Sequence changes in a nanobody designed against bacterial ribonuclease P protein component

The target is the bacterial ribonuclease P protein component: MKSIYRLKKNYQYNYVYKHSQSVADNYFVLLYTKSNVKQTKFGFSVSKKFGHAVQRNRIRRQMKAAVSGLIDEVKCGYNAIFIPRKSEPYDYATIVDSFRKLLARAEMLQ

The starting nanobody, numbered sequentially rather than by an antibody scheme, is: DVQLVESGGGLVQPGGSLRLSCAASESIVSKYPMAWYRQGPGEQRELVAVITVLGSKNYADSVKGRFTISRDNAKNMVYLLMSNLRPEDTAVYYCNRITGDPWGQGTQVTVSS

All structures and differences in binding reported here are computed predictions, not measurements.

1. Benchmarked against the starting design, which is the first baseline, the S56R/T99I mutant ranks far lower for predicted binding. In the baseline, binder Ser56 in CDR2 hydrogen-bonds to target Ser22, and Thr99 in CDR3 rests against target Tyr17. The mutant cannot be placed reliably on the target. Both replacements are larger, so crowding at either site is a possible cause.

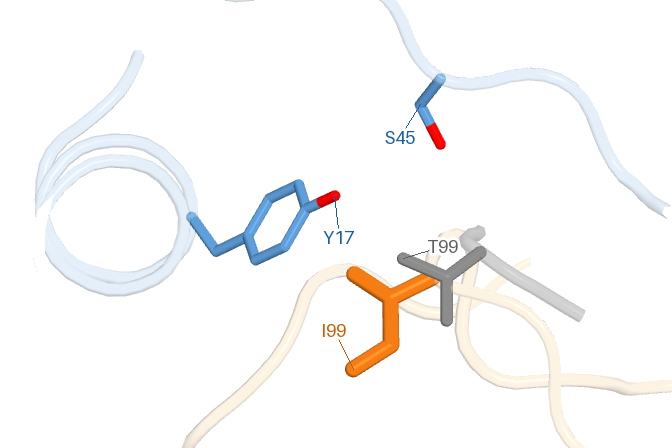
T99I overlaid on the baseline pose, with the old side chain gray, the new one orange, and target Tyr17 and Ser45 blue. Dashes in these pictures mark polar contacts in a single prediction; some don't hold up in repeat predictions, and the text doesn't count them.

2. Once Y32W, L54F and I98V are made, binding is expected to stay about level with the baseline. In CDR1, Trp32 keeps the tyrosine's contact with target Tyr17 and also reaches Asn14 and Lys18. In CDR2, Phe54 meets target His19 as leucine does, while Val98 in CDR3 retains target Ile83 and adds Tyr17. These conservative changes appear tolerated, but are not kept.

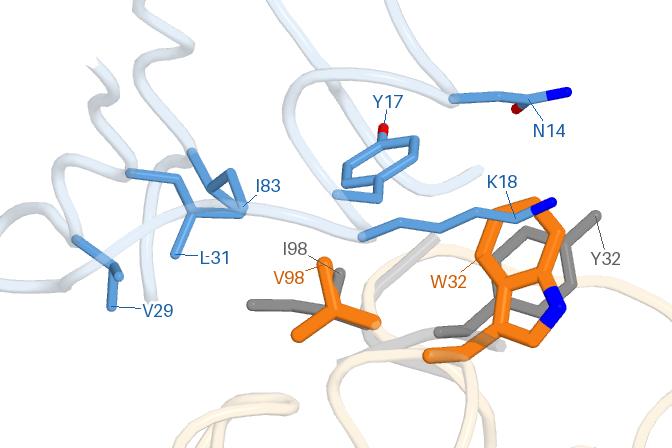
Y32W and I98V with target Asn14, Tyr17, Lys18, Val29, Leu31 and Ile83.

3. When P33I, L54K and I98V are introduced, the modelled complex is much weaker. The original residues lie against target Tyr17, His19 and Ile83, respectively, and the mutant has no dependable binding geometry. Since Val98 is tolerated in mutant 2, suspicion falls on the new charge at position 54 or the loss of Pro33, whose ring may brace CDR1.

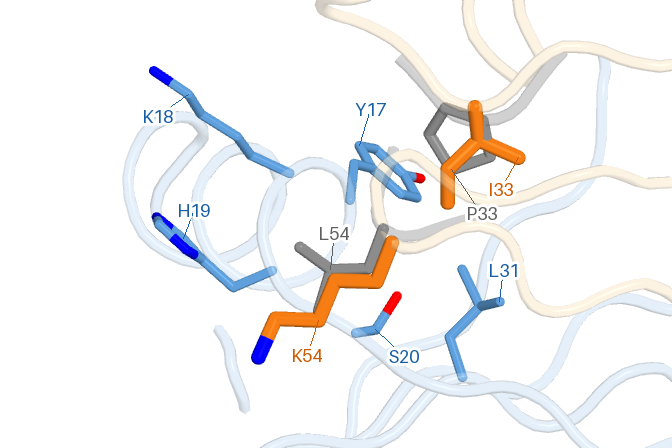
P33I and L54K with target Tyr17, Lys18, His19, Ser20 and Leu31.

4. Should P33A and D101N be adopted, the target is predicted to be held far more weakly. Alanine removes the proline ring next to target Tyr17, and asparagine removes a negative CDR3 charge beside target Lys48. Either loss could matter, but the mutant's placement is too uncertain to reveal its contacts.

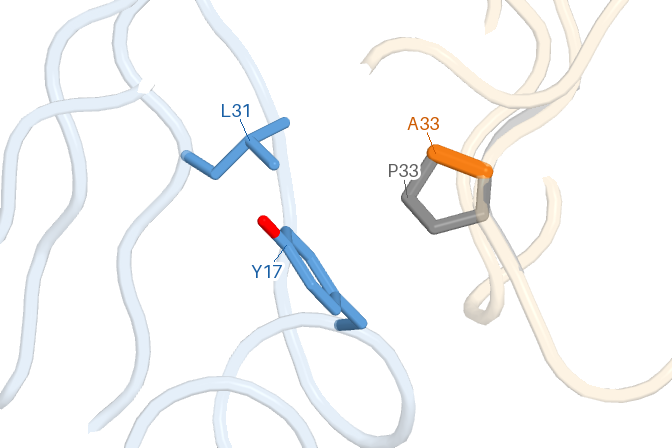
P33A overlaid on the baseline pose, with target Tyr17 and Leu31.

5. Compared with the baseline, the I98R mutant ranks far lower for computed binding. Binder Ile98 makes a nonpolar contact with target Ile83, and this change alone leaves no convincing model of the complex. A long, charged arginine is probably difficult to accommodate against that hydrophobic patch.

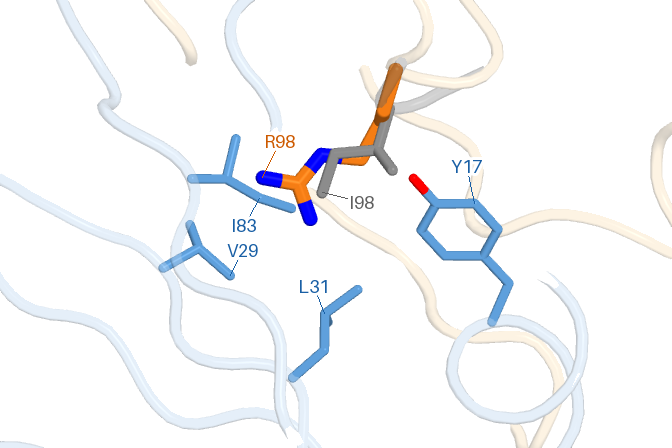
I98R overlaid on the baseline pose, with target Tyr17, Val29, Leu31 and Ile83.

6. Once L54I is made, binding is expected to remain roughly unchanged. The branched isoleucine keeps the contact with target His19 and adds Ser20 and Gln21, while binder Ser56 also meets target Gln21. Extra hydrocarbon contact with this polar stretch seems to be worth little, and the starting design remains the baseline.

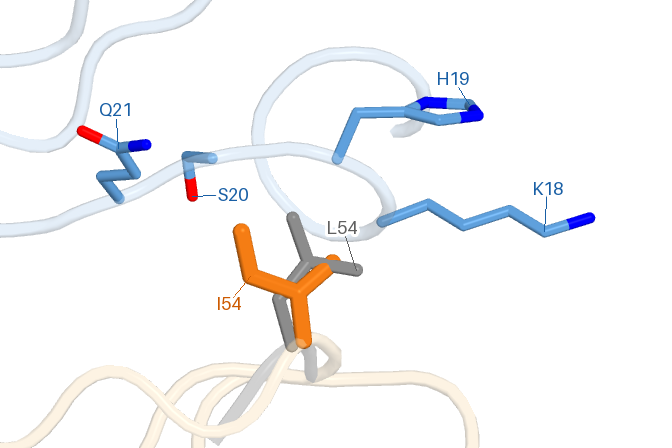
L54I with target Lys18, His19, Ser20 and Gln21.

7. When N58L and D101L are introduced, the predicted complex is much weaker. Asn58 in CDR2 ordinarily hydrogen-bonds to target Ser22 and Arg85, and binder Asp101 adjoins target Lys48. Leucine side chains offer neither hydrogen bonds nor a complementary charge, which may be why the mutant finds no well-defined position.

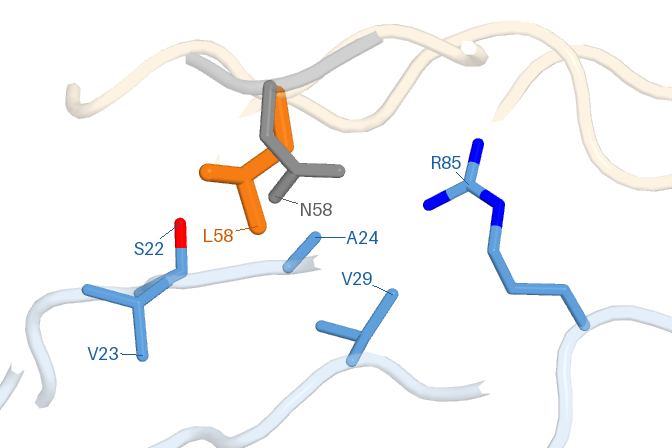
N58L overlaid on the baseline pose, with target Ser22, Val23, Ala24, Val29 and Arg85.

8. Should K31M, T52L and S56Y be adopted, a far weaker hold on the target is expected. In the baseline, Lys31 in CDR1 grazes target Tyr17, Thr52 in CDR2 skims target Ser20, Gln21, Ser22 and Leu31, and binder Ser56 bonds to target Ser22. No trustworthy arrangement emerges for the mutant, perhaps because leucine and tyrosine overfill the space around CDR2.

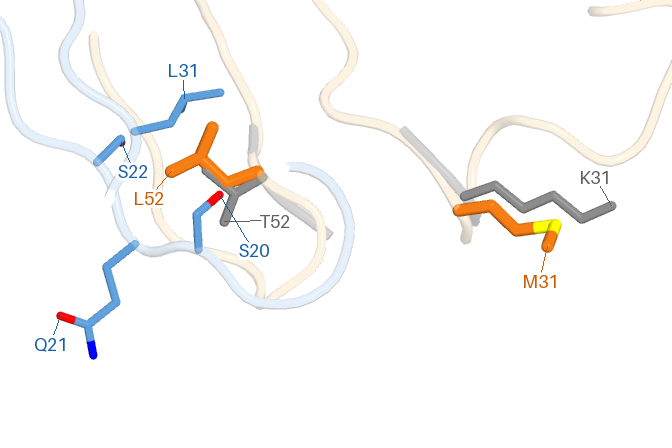
T52L and K31M overlaid on the baseline pose, with target Ser20, Gln21, Ser22 and Leu31.

9. Benchmarked against the baseline, the K31N/L54K mutant ranks higher for predicted binding. Binder Asn31 brushes target Lys18 as well as Tyr17, and Lys54 preserves the contact with target His19. Elsewhere, binder Pro33 reaches target Leu31, while framework Leu47 loses a backbone hydrogen bond with target Arg85. Removing a positive charge near target Lys18 may help, although neither change is isolated. The tolerance of Lys54 also points toward P33I as the problem in mutant 3. Both changes enter the baseline.

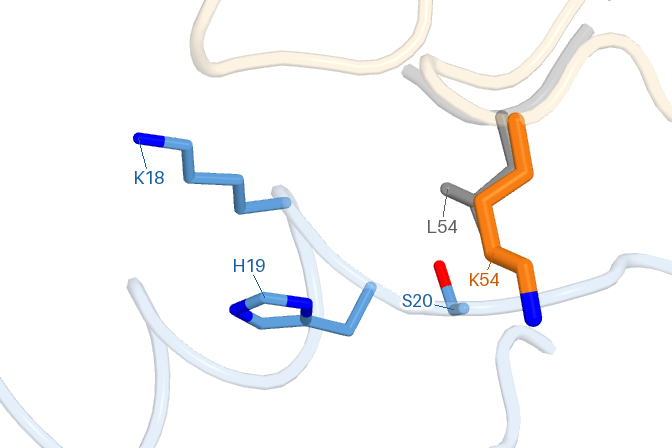
L54K with target Lys18, His19 and Ser20.

10. Once S30G is made, binding is expected to decrease relative to the new baseline. Ser30 in CDR1 has only a glancing contact with target Lys18, and glycine has no persistent one. Binder Asp101 also loses a hydrogen bond to the backbone of target Lys48. The local contact explains little, though glycine may loosen the loop.

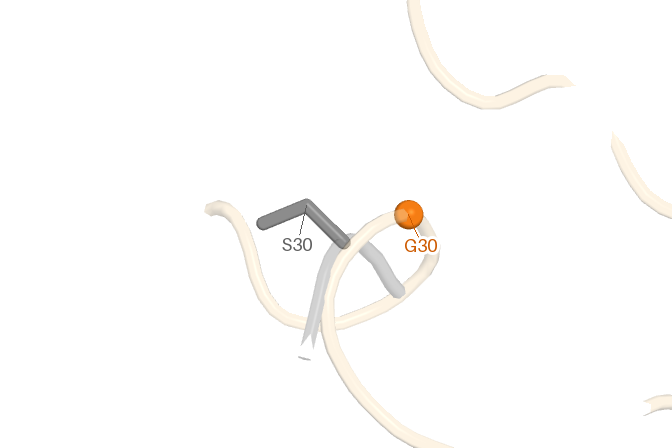
S30G, with no target residue near enough to be drawn.

11. When N31D and Y32V are introduced, the computed complex is weaker. Binder Asp31 stays at the fringe of target Tyr17 and Lys18, with no salt bridge, and Val32 still meets target Tyr17, presumably over less area than an aromatic ring. Binder Pro33 loses target Leu31, and Asp101 its bond to the target Lys48 backbone, although framework Leu47 recovers its bond with target Arg85.

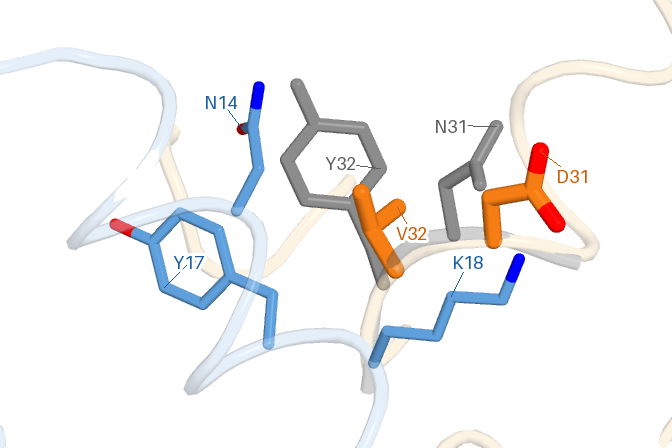
N31D and Y32V with target Asn14, Tyr17 and Lys18.

12. Should T99H and D101W be adopted, the target is predicted to be held much more weakly. Binder position 99 leaves target Tyr17 and hydrogen-bonds to target Ser45 and Ser47. Trp101 makes no lasting contact, giving up the aspartate's hydrogen bonds to target Ser47 and the Lys48 backbone. The histidine's new bonds apparently cannot offset what CDR3 loses.

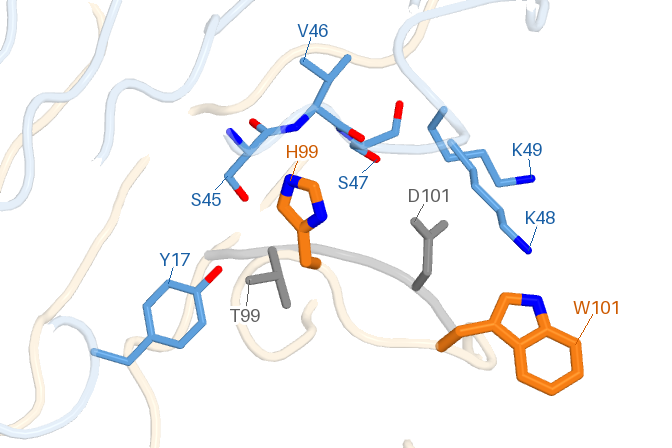
T99H and D101W with target Tyr17, Ser45, Val46, Ser47, Lys48 and Lys49.

13. Set against the baseline, the Y32F/P33L/T99G mutant ranks far lower for modelled binding. Binder Leu33 keeps the proline's contacts with target Tyr17 and Leu31, but Phe32 disengages and Gly99 only skirts target Tyr17 and Ser45. Binder Ile98 and Asp101 also part from target Ile83 and Lys48, respectively. Removing a proline while adding a glycine may leave both loops less well organized.

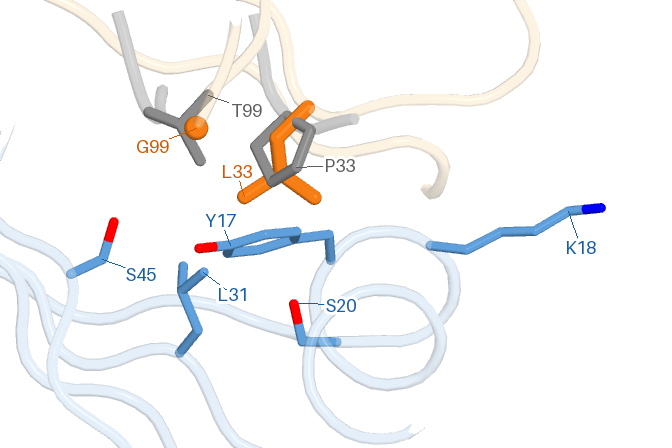
P33L and T99G with target Tyr17, Lys18, Ser20, Leu31 and Ser45.

14. Once V50L, S56N and T99A are made, binding is expected to increase. Leu50 in CDR2 adds target Leu31 to its light contacts with Ser22 and Val29. Binder Asn56 hydrogen-bonds to both the side chain and backbone of target Ser22, where the baseline serine reaches only the backbone. Binder Ala99 trades target Tyr17 for Ser45, and Asp101 loses its bond to the target Lys48 backbone. Better polar pairing or an easier fit may contribute, but the effects cannot be separated. All three changes are carried forward.

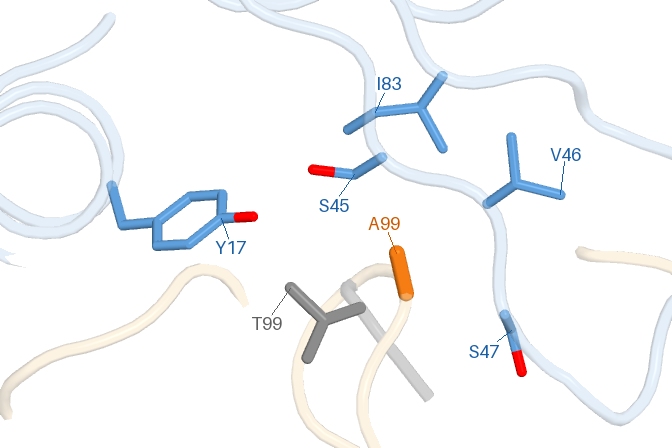
T99A with target Tyr17, Ser45, Val46, Ser47 and Ile83.

15. When K57P is introduced, the predicted complex is tighter. Lys57 in CDR2 has no consistent partner, and proline only just reaches target Ser22. However, neighbouring Asn58 gains a hydrogen bond to target Arg85, and framework Asp61 gains a backbone hydrogen bond and close contact with target Asn26, while binder Ala99 leaves target Ser45. Proline plausibly acts indirectly, stiffening the backbone in a shape that presents nearby residues well. This mutant becomes the baseline.

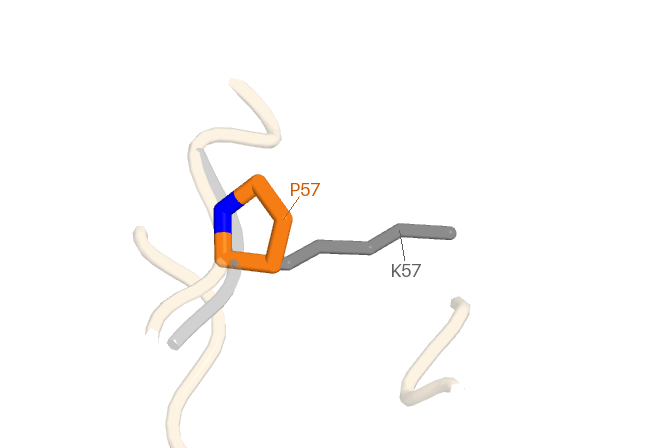
K57P, with no target residue near enough to be drawn.

16. Should N31Y and Y32F be adopted, the target is expected to be held about equally tightly. Binder Asn31, which in this baseline hydrogen-bonds to target Lys18, gives way to a tyrosine lying against that lysine. Phe32 retains target Tyr17, suggesting that the ring at binder position 32 matters more than its hydroxyl. Neither change is kept.

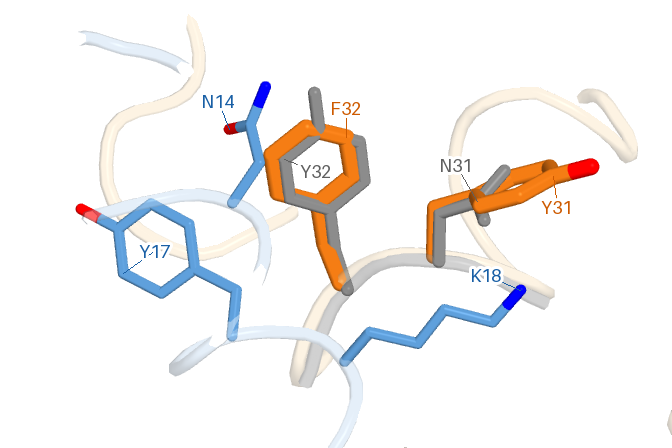
N31Y and Y32F with target Asn14, Tyr17 and Lys18.

17. Benchmarked against the baseline, the T52S/K54Y/N58D mutant ranks far lower for predicted binding. Binder Ser52 loses the threonine's contact with target Gln21, while Tyr54 keeps a hydrogen bond to the target His19 backbone but leans on Ser20. Binder Asp58 exchanges hydrogen bonds to target Ser22 and Arg85 for a salt bridge with Arg85, and Asn31 loses its bond to target Lys18. The charge pair seemingly fails to compensate, though no single change can be blamed.

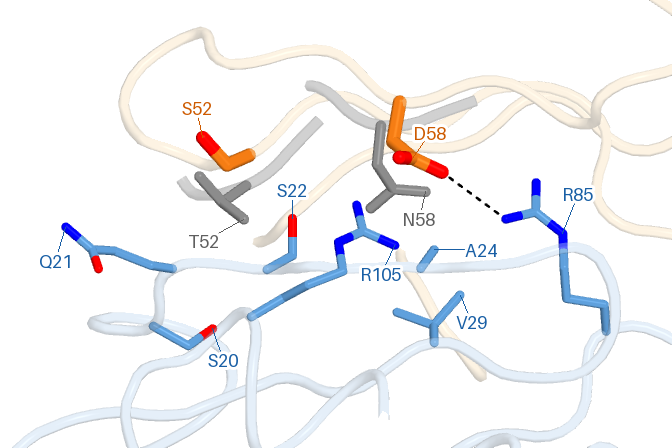
N58D and T52S with target Ser20, Gln21, Ser22, Ala24, Val29, Arg85 and Arg105.

18. Once L50V, N58D and I98V are made, binding is expected to fall sharply. Binder Val50 settles against target Val29, and Val98 preserves the contacts with target Tyr17 and Ile83. Asp58 abandons target Ser22 and Arg85 for a hydrogen bond to the Ala24 backbone and a salt bridge with Arg105. Both valines are tolerated in earlier designs, so N58D is the likeliest cause, perhaps because a carboxylate cannot donate hydrogen bonds as an amide does.

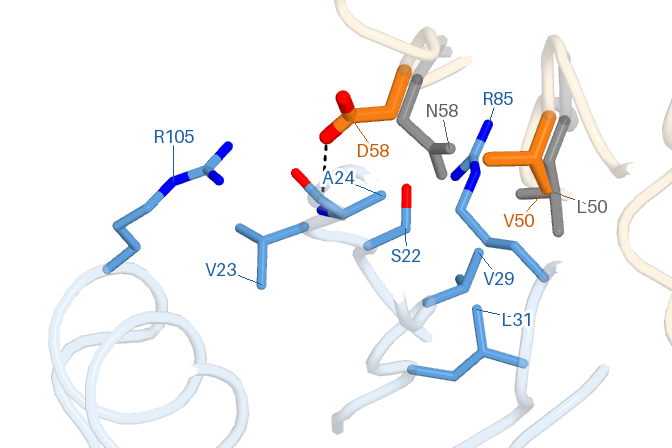
N58D and L50V with target Ser22, Val23, Ala24, Val29, Leu31, Arg85 and Arg105.

The best design overall is mutant 15, which carries K31N, V50L, L54K, S56N, K57P and T99A. Its interface is modelled with confidence, and its predicted binding ranks far above that of the start. Its sequence is: DVQLVESGGGLVQPGGSLRLSCAASESIVSNYPMAWYRQGPGEQRELVALITVKGNPNYADSVKGRFTISRDNAKNMVYLLMSNLRPEDTAVYYCNRIAGDPWGQGTQVTVSS

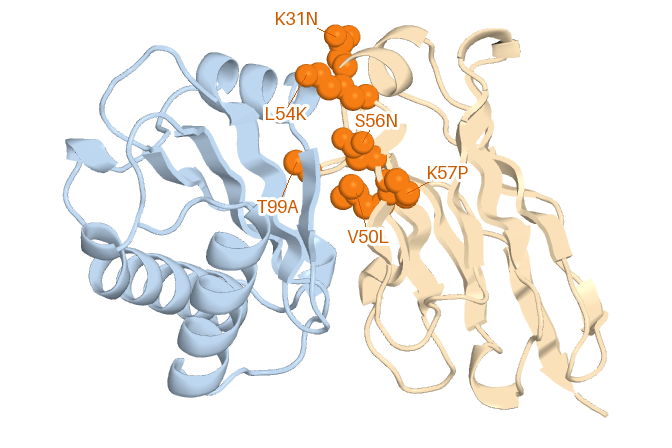
The final complex, with the target pale blue, the binder pale orange and side chains that differ from the start as orange spheres.

The predictions favor a binder that covers target Tyr17 and Ile83 with an aromatic residue at position 32, proline at 33, a branched aliphatic residue at 98 and a small one, such as alanine, at 99. Around target Ser22 and Arg85 they favor neutral hydrogen-bonding side chains, especially binder Asn58, supported by Pro57 and accompanied by Leu50, Thr52 and Asn56. Binder Asp101 supplies a salt bridge to target Lys48, whereas positions 31 and 54 accept varied side chains. Framework residues 44 to 48, Asp61 and Trp103 also engage target loops, but are untested.

The predictions disfavor arginine at binder position 98 and glycine at 30. With less certainty, because these changes occur only in combinations, they also disfavor replacing Pro33, Thr52, Asn58 or Asp101, or placing bulky residues at 56 or 99. Added contacts, even salt bridges, do not by themselves improve predicted binding.